The binder covered a surface formed by a helical stretch and the neighbouring loops of a NADAR domain-containing protein from the Terrabacteria group. The starting design was a 66-residue minibinder with three helices. All structures and binding effects described here came from computation rather than measurement.

Target sequence: MTIYFYQVDQPYGVFSNFSPHPITLDGYRWPTVEHYYQAQKFVGTRDAALVAKIRELPHPMLAAQTGRNPRYQRRPDWEQVKCNVMLKAVQCKFFSHPELAQMLLQTGTAALVENSPIDTYWGCGPNGTGCNHLGQILMQVRQELASCPAHPLLNH

Starting binder sequence: VSLYTEDEKRFARGYSVKTIVKGAKRADKEFIELTYQMLKEFGYEEDFKKEGIDLDEFIEKLRKSK

Predicted starting complex, target first:
């Protein structure tokens, strides 16, 4: 069984990085996974002031647009760290939101696919042949949640 | 000229006016125009109106306060 997700307001839309589920990382509250992910592109660069500014943006699409703007200097190791950055943020999201942890566990052993018509790295892309790294991270986090014997989110 | 695809507009349309207003008041002034353009392209002007807020007036207040 395969579960496709993409649009925030559709079934399984809460698996999107754009879902309005705050995370606390690096001593700050981030409105979404997307805010955190995009901000990390600028850590340690001449544009490091963007990190705090992105955190305060009123919509994750503004974070994504800022993060893809070529005028800003990304950290030179971005391509090497971006998967670990995403994993850390997605772990935080699902471990800190009990309702999301339960929804993720209820998907059982289903394949999880970000049905992006564009993104071939994080999602399945226009032809369904993309890497789906976000889906892979979600399935890893699902297994991590299932392996916690005293899972506090299930006892709320 | 649109900054966002139609797919992006559908993808991220789940945000409430209250959440956007709160965040826009905190955001750095250099993002006011980007925020305004996103709100217009995503069709939030009607949502603001339903909440009793004129989007253009709200944005002008941000320009003056920052």
């Amino acid at each position: 069984m395969t579960i496709y997700f993409y649009q925030v307001d559709q079934p399984y839309g809460v698996f999107s990085n754009f879902s309005p589920h705050p995370i606390t990382l690096d001593g700050y509250r981030w409105p979404t996974v997307e805010h955190y992910y995009q901000a990390q592109k600028f850590v340690g660069t001449r544009d490091a002031a963007l990190v705090a500014k992105i955190r305060e943006l009123p919509h994750p699409m503004l974070a994504a647009q800022t993060g893809r703007n070529p005028r800003y200097q990304r950290r030179p190791d971005w391509e090497q760290v971006k998967c670990n950055v995403m994993l850390k943020a997605v772990q935080c999201k699902f471990f800190s939101h009990p309702e999301l942890a339960q929804m993720l566990l209820q998907t059982g052993t289903a394949a999880l696919v970000e049905n992006s018509p564009i993104d071939t790295y994080w999602g399945c892309g226009p032809n369904g042949t993309g890497c789906n790294h976000l889906g892979q991270i979600l399935m890893q986090v699902r297994q991590e949640l299932a392996s916690c014997p005293a899972h506090p989110l299930l006892n709320h | 000229v649109s900054l966002y695809t139609e797919d992006e507009k559908r993808f991220a349309r789940g945000y409430s006016v209250k959440t956007i207003v709160k965040g826009a008041k905190r955001a750095d002034k250099e993002f006011i125009e980007l925020t305004y353009q996103m709100l217009k392209e995503f069709g939030y002007e009607e949502d603001f109106k339903k909440e009793g807020i004129d989007l253009d007036e709200f944005i002008e207040k941000l320009r003056k306060s920052k």

The binder's first helix and its flanking loops lay across target Tyr6, Phe18, His59 and Met61, while its third helix covered target Lys53, Leu57 and Leu62. Each trial made one or two substitutions in the running best binder, initially the starting design.

## Trial 1: Glu30 to Tyr

With Glu30 to Tyr, predicted binding was weaker than for the running best. The glutamate had rested against target Lys53 and formed a salt bridge with it, whereas the tyrosine hydrogen-bonded to target Tyr72. The new bond apparently did not compensate for the lost charge pair.

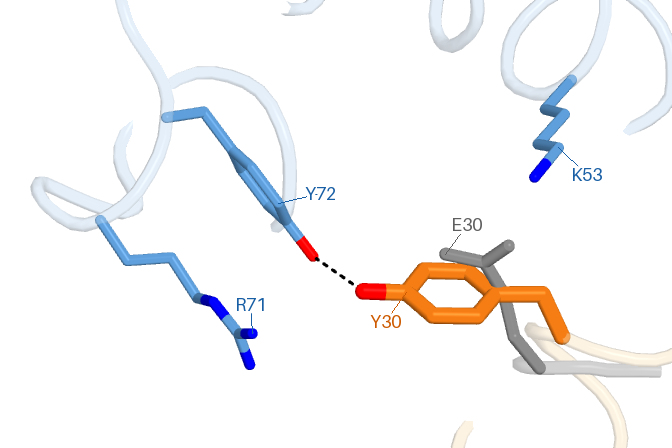
Binder Glu30 (gray) to Tyr (orange), with target Lys53, Arg71 and Tyr72 in blue. These views use one predicted model apiece and draw its polar contacts as dashes; the text follows the consensus of the predictions, so the two can differ.

## Trial 2: Tyr4 to Trp and Asp28 to Leu

Due to Tyr4 to Trp and Asp28 to Leu, the modelled interaction was severely undermined. The tyrosine had contacted target Met61 and hydrogen-bonded to Gln65, and the aspartate had touched target Lys53. The variant could not be placed reliably on the target, and neither substitution could be blamed alone.

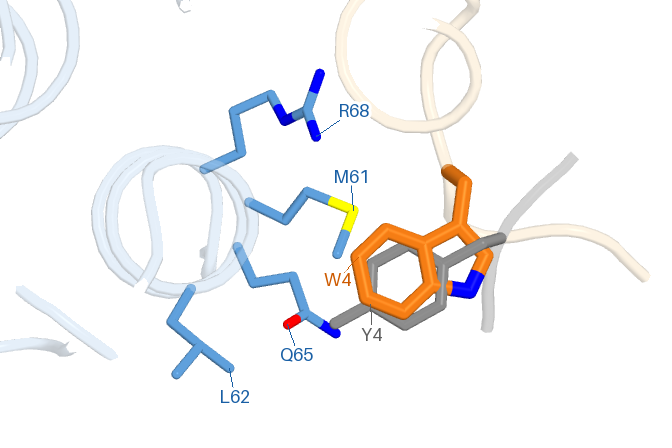
Binder Tyr4 to Trp, with target Met61, Leu62, Gln65 and Arg68.

## Trial 3: Glu30 to Lys

The predicted consequence of Glu30 to Lys was weakened binding. The salt bridge to target Lys53 gave way to neighbouring positive charges, which probably repelled each other, and binder Phe11 lost contact with target Met61. Like trial 1, this suggested that Lys53 favored an acidic partner.

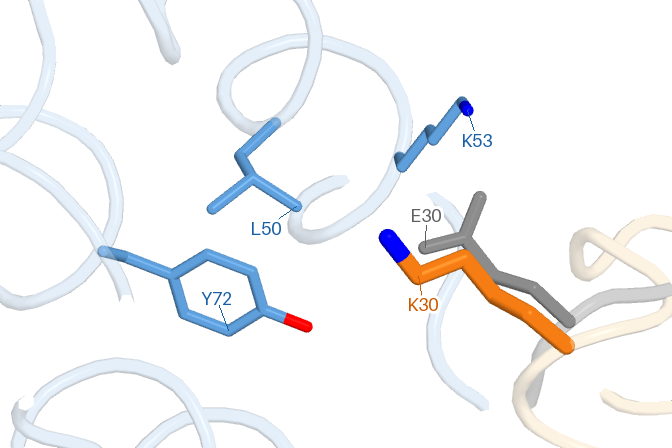
Binder Glu30 to Lys, with target Leu50, Lys53 and Tyr72.

## Trial 4: Ala12 to Gly

When Ala12 was changed to Gly, predicted binding went up, and the variant became the running best. The backbone hydrogen bond to target His59 survived, but the alanine's contact with target Phe18 disappeared, as did that of binder Phe11 with target Met61. These losses did not explain the gain, although removing the methyl group may have eased a tight fit.

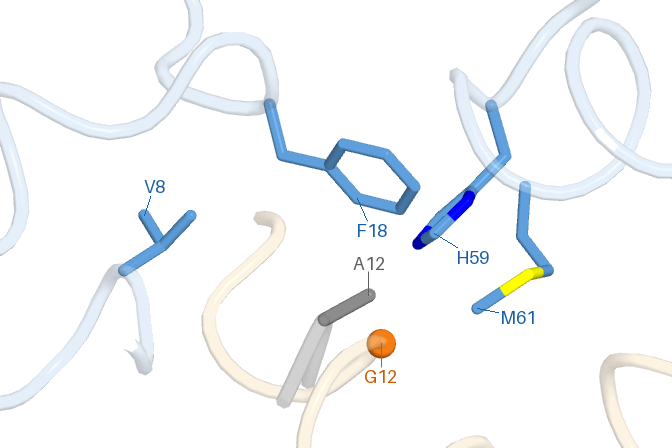
Binder Ala12 to Gly, with target Val8, Phe18, His59 and Met61.

## Trial 5: Asp7 to Val and Glu8 to Tyr

When Asp7 to Val and Glu8 to Tyr were introduced, the computed verdict was a large impairment of binding. The aspartate had hydrogen-bonded to target Tyr6, and the glutamate had paired with target Arg68. Removing both carboxylates plausibly cost these interactions, but no dependable bound structure emerged to show it.

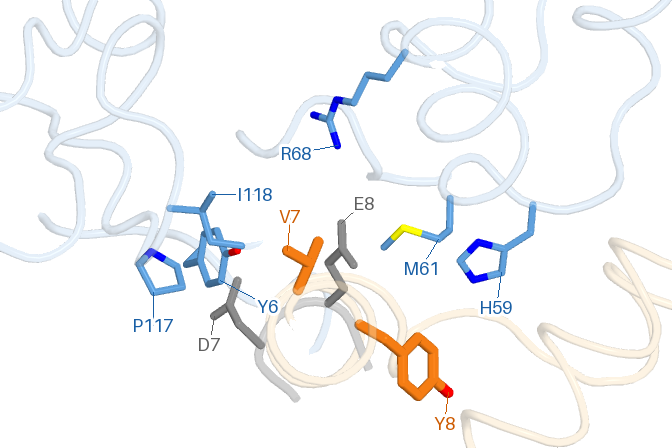
Binder Asp7 to Val and Glu8 to Tyr, with target Tyr6, Met61, Arg68 and Pro117.

## Trial 6: Asp7 to Trp

Compared with the running best, Asp7 to Trp gave far weaker predicted binding. The tryptophan stayed against target Tyr6 and Pro117 and also reached Ile118, but the hydrogen bond to Tyr6 was gone. Elsewhere, binder Phe11 regained target Met61, and binder Leu34 lost target Gln65. Added nonpolar surface seemed a poor exchange for a small hydrogen-bond acceptor.

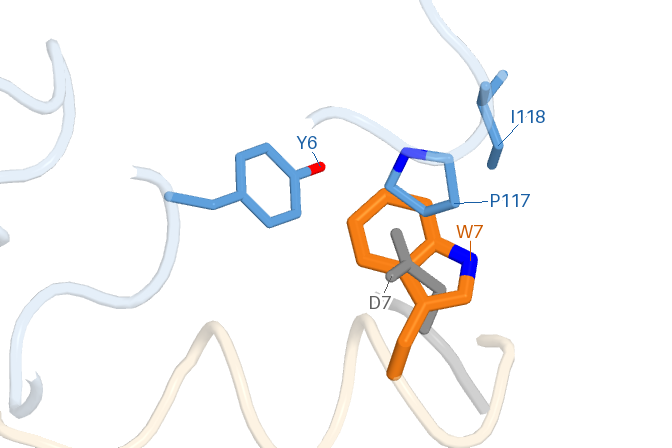
Binder Asp7 to Trp, with target Tyr6, Pro117 and Ile118.

## Trial 7: Phe31 to Gln

Phe31 to Gln greatly undermined the modelled interaction. The ring had lain against target Lys53 and Leu57, and the glutamine kept Leu57 while hydrogen-bonding to the Lys53 backbone. Binder Arg26 settled against target Glu56, but binder Glu30 lost its salt bridge and binder Leu34 left target Leu62 and Gln65. The hydrophobic ring probably helped seat this part of the third helix.

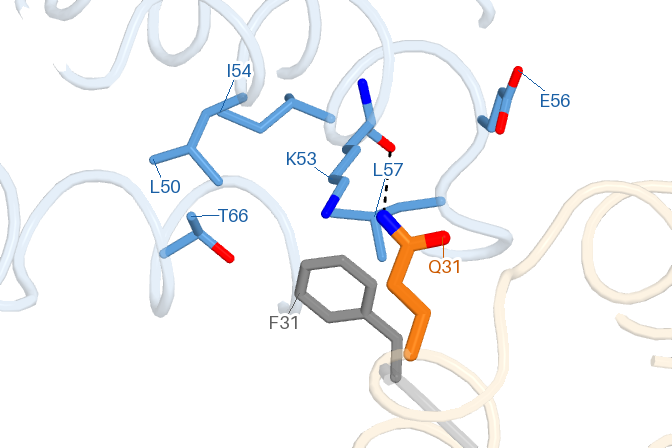
Binder Phe31 to Gln, with target Lys53, Glu56, Leu57 and Thr66.

## Trial 8: Thr35 to Gln

The consequence of Thr35 to Gln was greatly weakened binding in the prediction. The threonine had sat against target Leu62, and the variant had no trustworthy placement from which to read new contacts. A longer polar side chain may have fitted poorly against that leucine.

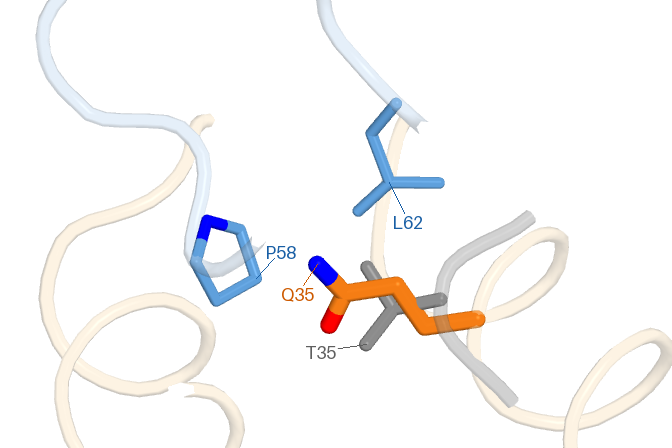
Binder Thr35 to Gln, with the variant laid onto the earlier design's pose, beside target Pro58 and Leu62.

## Trial 9: Glu8 to Asn

On changing Glu8 to Asn, predicted binding went down. The asparagine still touched target Met61 but, being neutral, could not keep the salt bridge to target Arg68. That charge pair was the likely value of the glutamate.

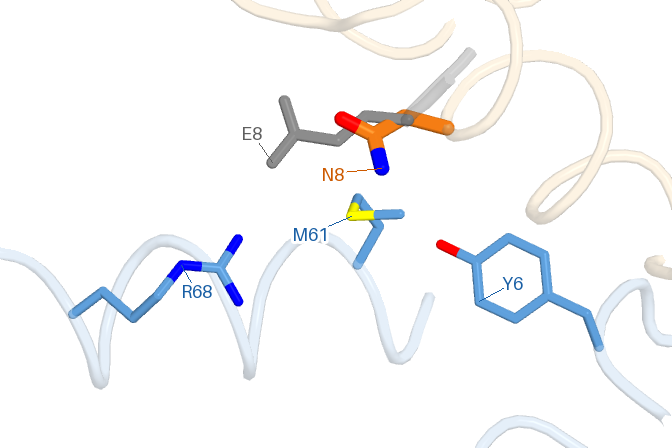
Binder Glu8 to Asn, with target Tyr6, Met61 and Arg68.

## Trial 10: Tyr4 to Thr

With Tyr4 to Thr introduced, the verdict for predicted binding was severe impairment. The tyrosine had spanned target Met61 and Gln65, whereas the threonine made no lasting contact. Target Gln65 gained a hydrogen bond from binder Glu8 but lost contact with binder Leu34. Threonine was presumably too short to cover the surface under the ring.

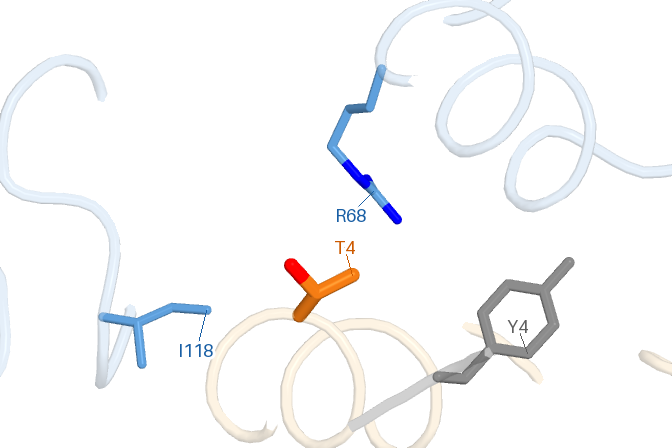
Binder Tyr4 to Thr, with the old binder laid onto the new pose, beside target Arg68 and Ile118.

## Trial 11: Gly14 to Met

Against the running best, Gly14 to Met was predicted to bind more weakly. The glycine had only grazed target Asp9. The methionine and binder Phe11 now both contacted target Val8, and binder Arg10 hydrogen-bonded to target Gln7. These gains did not account for the decline; the binder's loop may have needed a backbone shape that glycine adopts more easily.

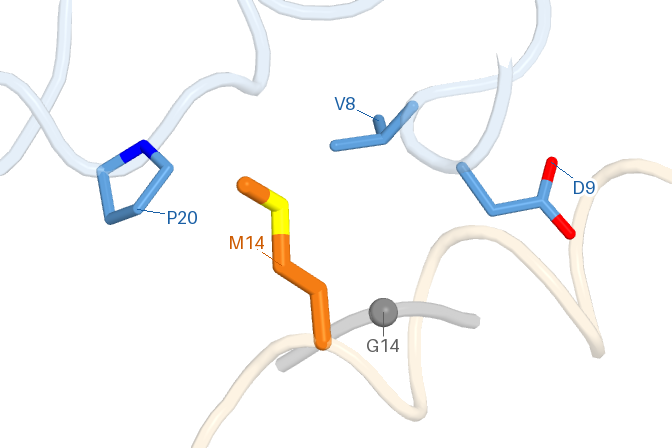
Binder Gly14 to Met, with target Val8, Asp9 and Pro20.

## Trial 12: Gly14 to Arg and Ile20 to Leu

Owing to Gly14 to Arg and Ile20 to Leu, the computed interaction was badly undermined. Both positions had scarcely met the target. Now the arginine made a backbone hydrogen bond to target Gln7, and the leucine, in the second helix, touched target His59. Other contacts appeared too, but binder Tyr4 lost its hydrogen bond to target Gln65, and binder Asp7 and Glu8 no longer rested on target Tyr6 and Met61, respectively. This suggested a shift of the binder, attributable to neither substitution alone.

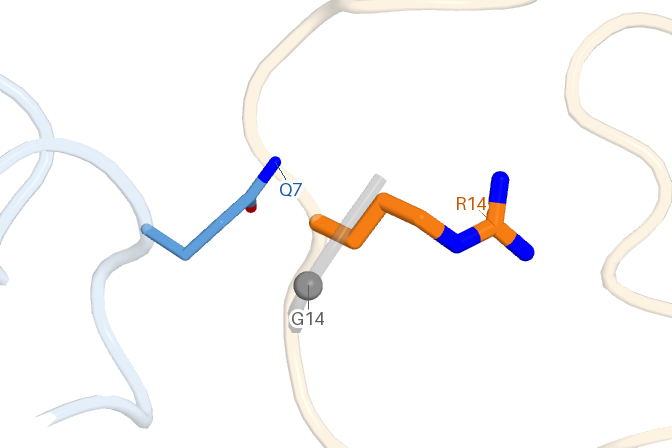
Binder Gly14 to Arg, with the old binder laid onto the new pose, beside target Gln7.

## Trial 13: Tyr15 to Val

Tyr15 to Val resulted in weakened predicted binding. At this loop position, the valine retained target His59 and Pro60 but lost Pro20 and the hydrogen bond to the target's Phe18 backbone. The site appeared to favor a side chain with longer reach and a hydrogen-bond donor.

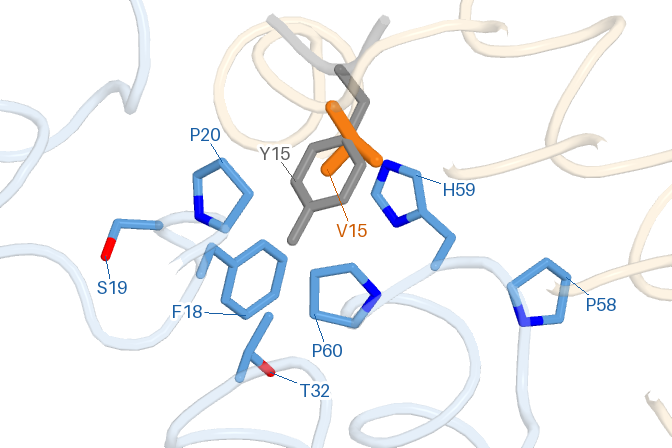
Binder Tyr15 to Val, with target Phe18, Pro20, His59 and Pro60.

## Trial 14: Phe11 to Leu

When Phe11 was changed to Leu, predicted binding rose, and the variant, which also carried Gly12, became the running best. The leucine kept the ring's contacts with target Tyr6 and Phe18 and restored the one with Met61. Its smaller, branched side chain may have fitted this hydrophobic patch better than a flat ring.

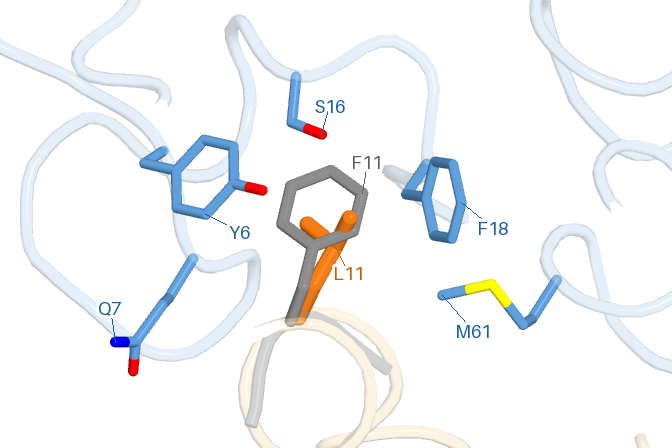
Binder Phe11 to Leu, with target Tyr6, Phe18 and Met61.

## Trial 15: Asp7 to Ser and Glu30 to Pro

Introducing Asp7 to Ser and Glu30 to Pro brought a large impairment in computed binding. The serine kept target Pro117 but lost Tyr6, and the proline gave up the salt bridge to target Lys53 without any stable replacement. Binder Thr5 and Phe31 gained contacts with target Ile118 and Thr66, respectively. Either loss could have contributed, as could an effect of proline on the helix.

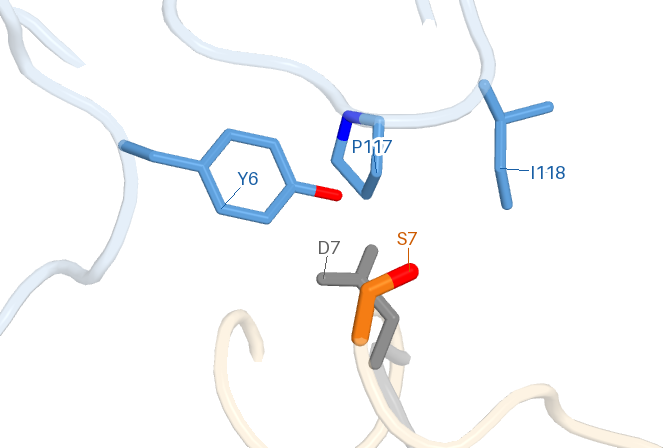
Binder Asp7 to Ser, with target Tyr6, Pro117 and Ile118.

## Trial 16: Tyr4 to Phe

Tyr4 to Phe was about equivalent to the running best in predicted binding and did not replace it. The ring still lay on target Met61 and Gln65, though the hydrogen bond to Gln65 was lost. Together with the threonine result, this implied that the ring mattered more than its hydroxyl.

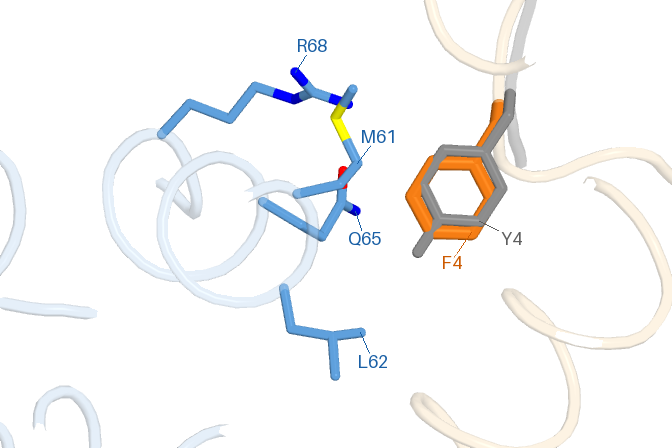
Binder Tyr4 to Phe, with target Met61, Leu62, Gln65 and Arg68.

## Trial 17: Tyr4 to Phe and Tyr15 to Trp

Due to Tyr4 to Phe and Tyr15 to Trp, the modelled interaction was reinforced, and both entered the running best. The phenylalanine behaved as before. The tryptophan preserved the hydrogen bond to the target's Phe18 backbone and the contacts with target Pro20, His59 and Pro60, and it also reached target Thr32. Because Tyr4 to Phe alone had changed little, the gain probably came from the larger indole ring.

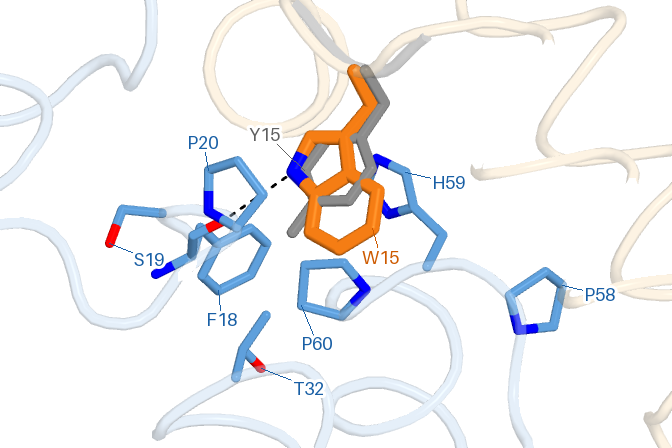
Binder Tyr15 to Trp, with target Phe18, Pro20, Thr32, His59 and Pro60.

## Trial 18: Arg13 to Glu

The computed consequence of Arg13 to Glu was weakened binding. This loop arginine had only brushed target Val8 and Asp9, but the glutamate brought a negative charge close to that aspartate. Repulsion was the likely cause, even at the edge of the interface.

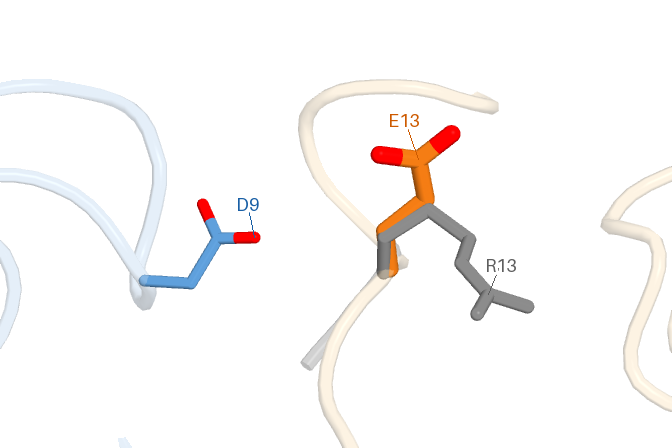
Binder Arg13 to Glu, with target Asp9.

## Trial 19: Leu34 to Met

When Leu34 was changed to Met, predicted binding stayed about the same, and the leucine was retained. Both side chains contacted target Leu62 and Gln65, suggesting that this third-helix position accepted either of these similarly sized hydrophobic residues.

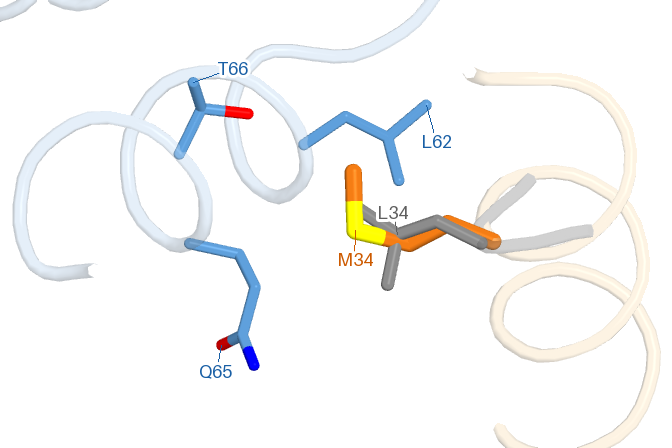
Binder Leu34 to Met, with target Leu62, Gln65 and Thr66.

## The final design and the target's preferences

The overall best design came from trial 17 and carried Tyr4 to Phe, Phe11 to Leu, Ala12 to Gly and Tyr15 to Trp. It was predicted to bind far better than the starting design, and its interface was modelled with confidence.

Final binder sequence: VSLFTEDEKRLGRGWSVKTIVKGAKRADKEFIELTYQMLKEFGYEEDFKKEGIDLDEFIEKLRKSK

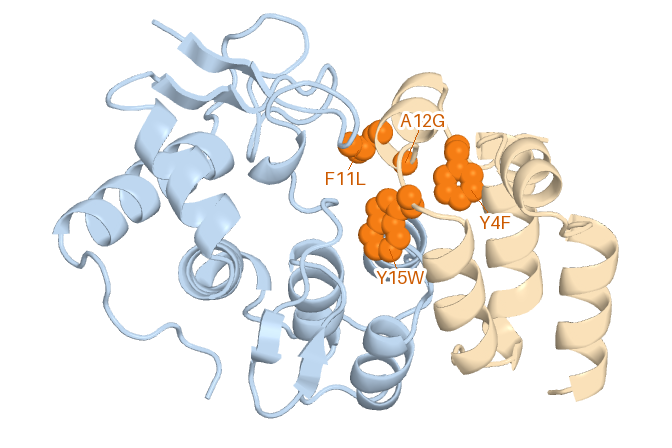
The whole final complex, with the target in pale blue, the binder in pale orange and the side chains that differ from the start as orange spheres.

The predictions favored hydrophobic side chains sized to their sites: Phe or Tyr at binder position 4 over target Met61 and Gln65, Leu at 11 against target Tyr6, Phe18 and Met61, and Phe at 31 against target Lys53 and Leu57. At binder position 15 they favored a large ring with a hydrogen-bond donor, Trp above Tyr. Target Leu62 was suited by Leu or Met at binder position 34 and compact Thr at 35, and glycine did best among the residues tried at 12 and 14.

The predictions also favored acidic residues at binder positions 7, 8 and 30, facing target Tyr6, Arg68 and Lys53, respectively. They argued against removing those carboxylates, replacing the rings at binder positions 4, 15 or 31 with small or nonaromatic polar residues, enlarging 14 or 35, or placing a like charge beside target Lys53 or Asp9.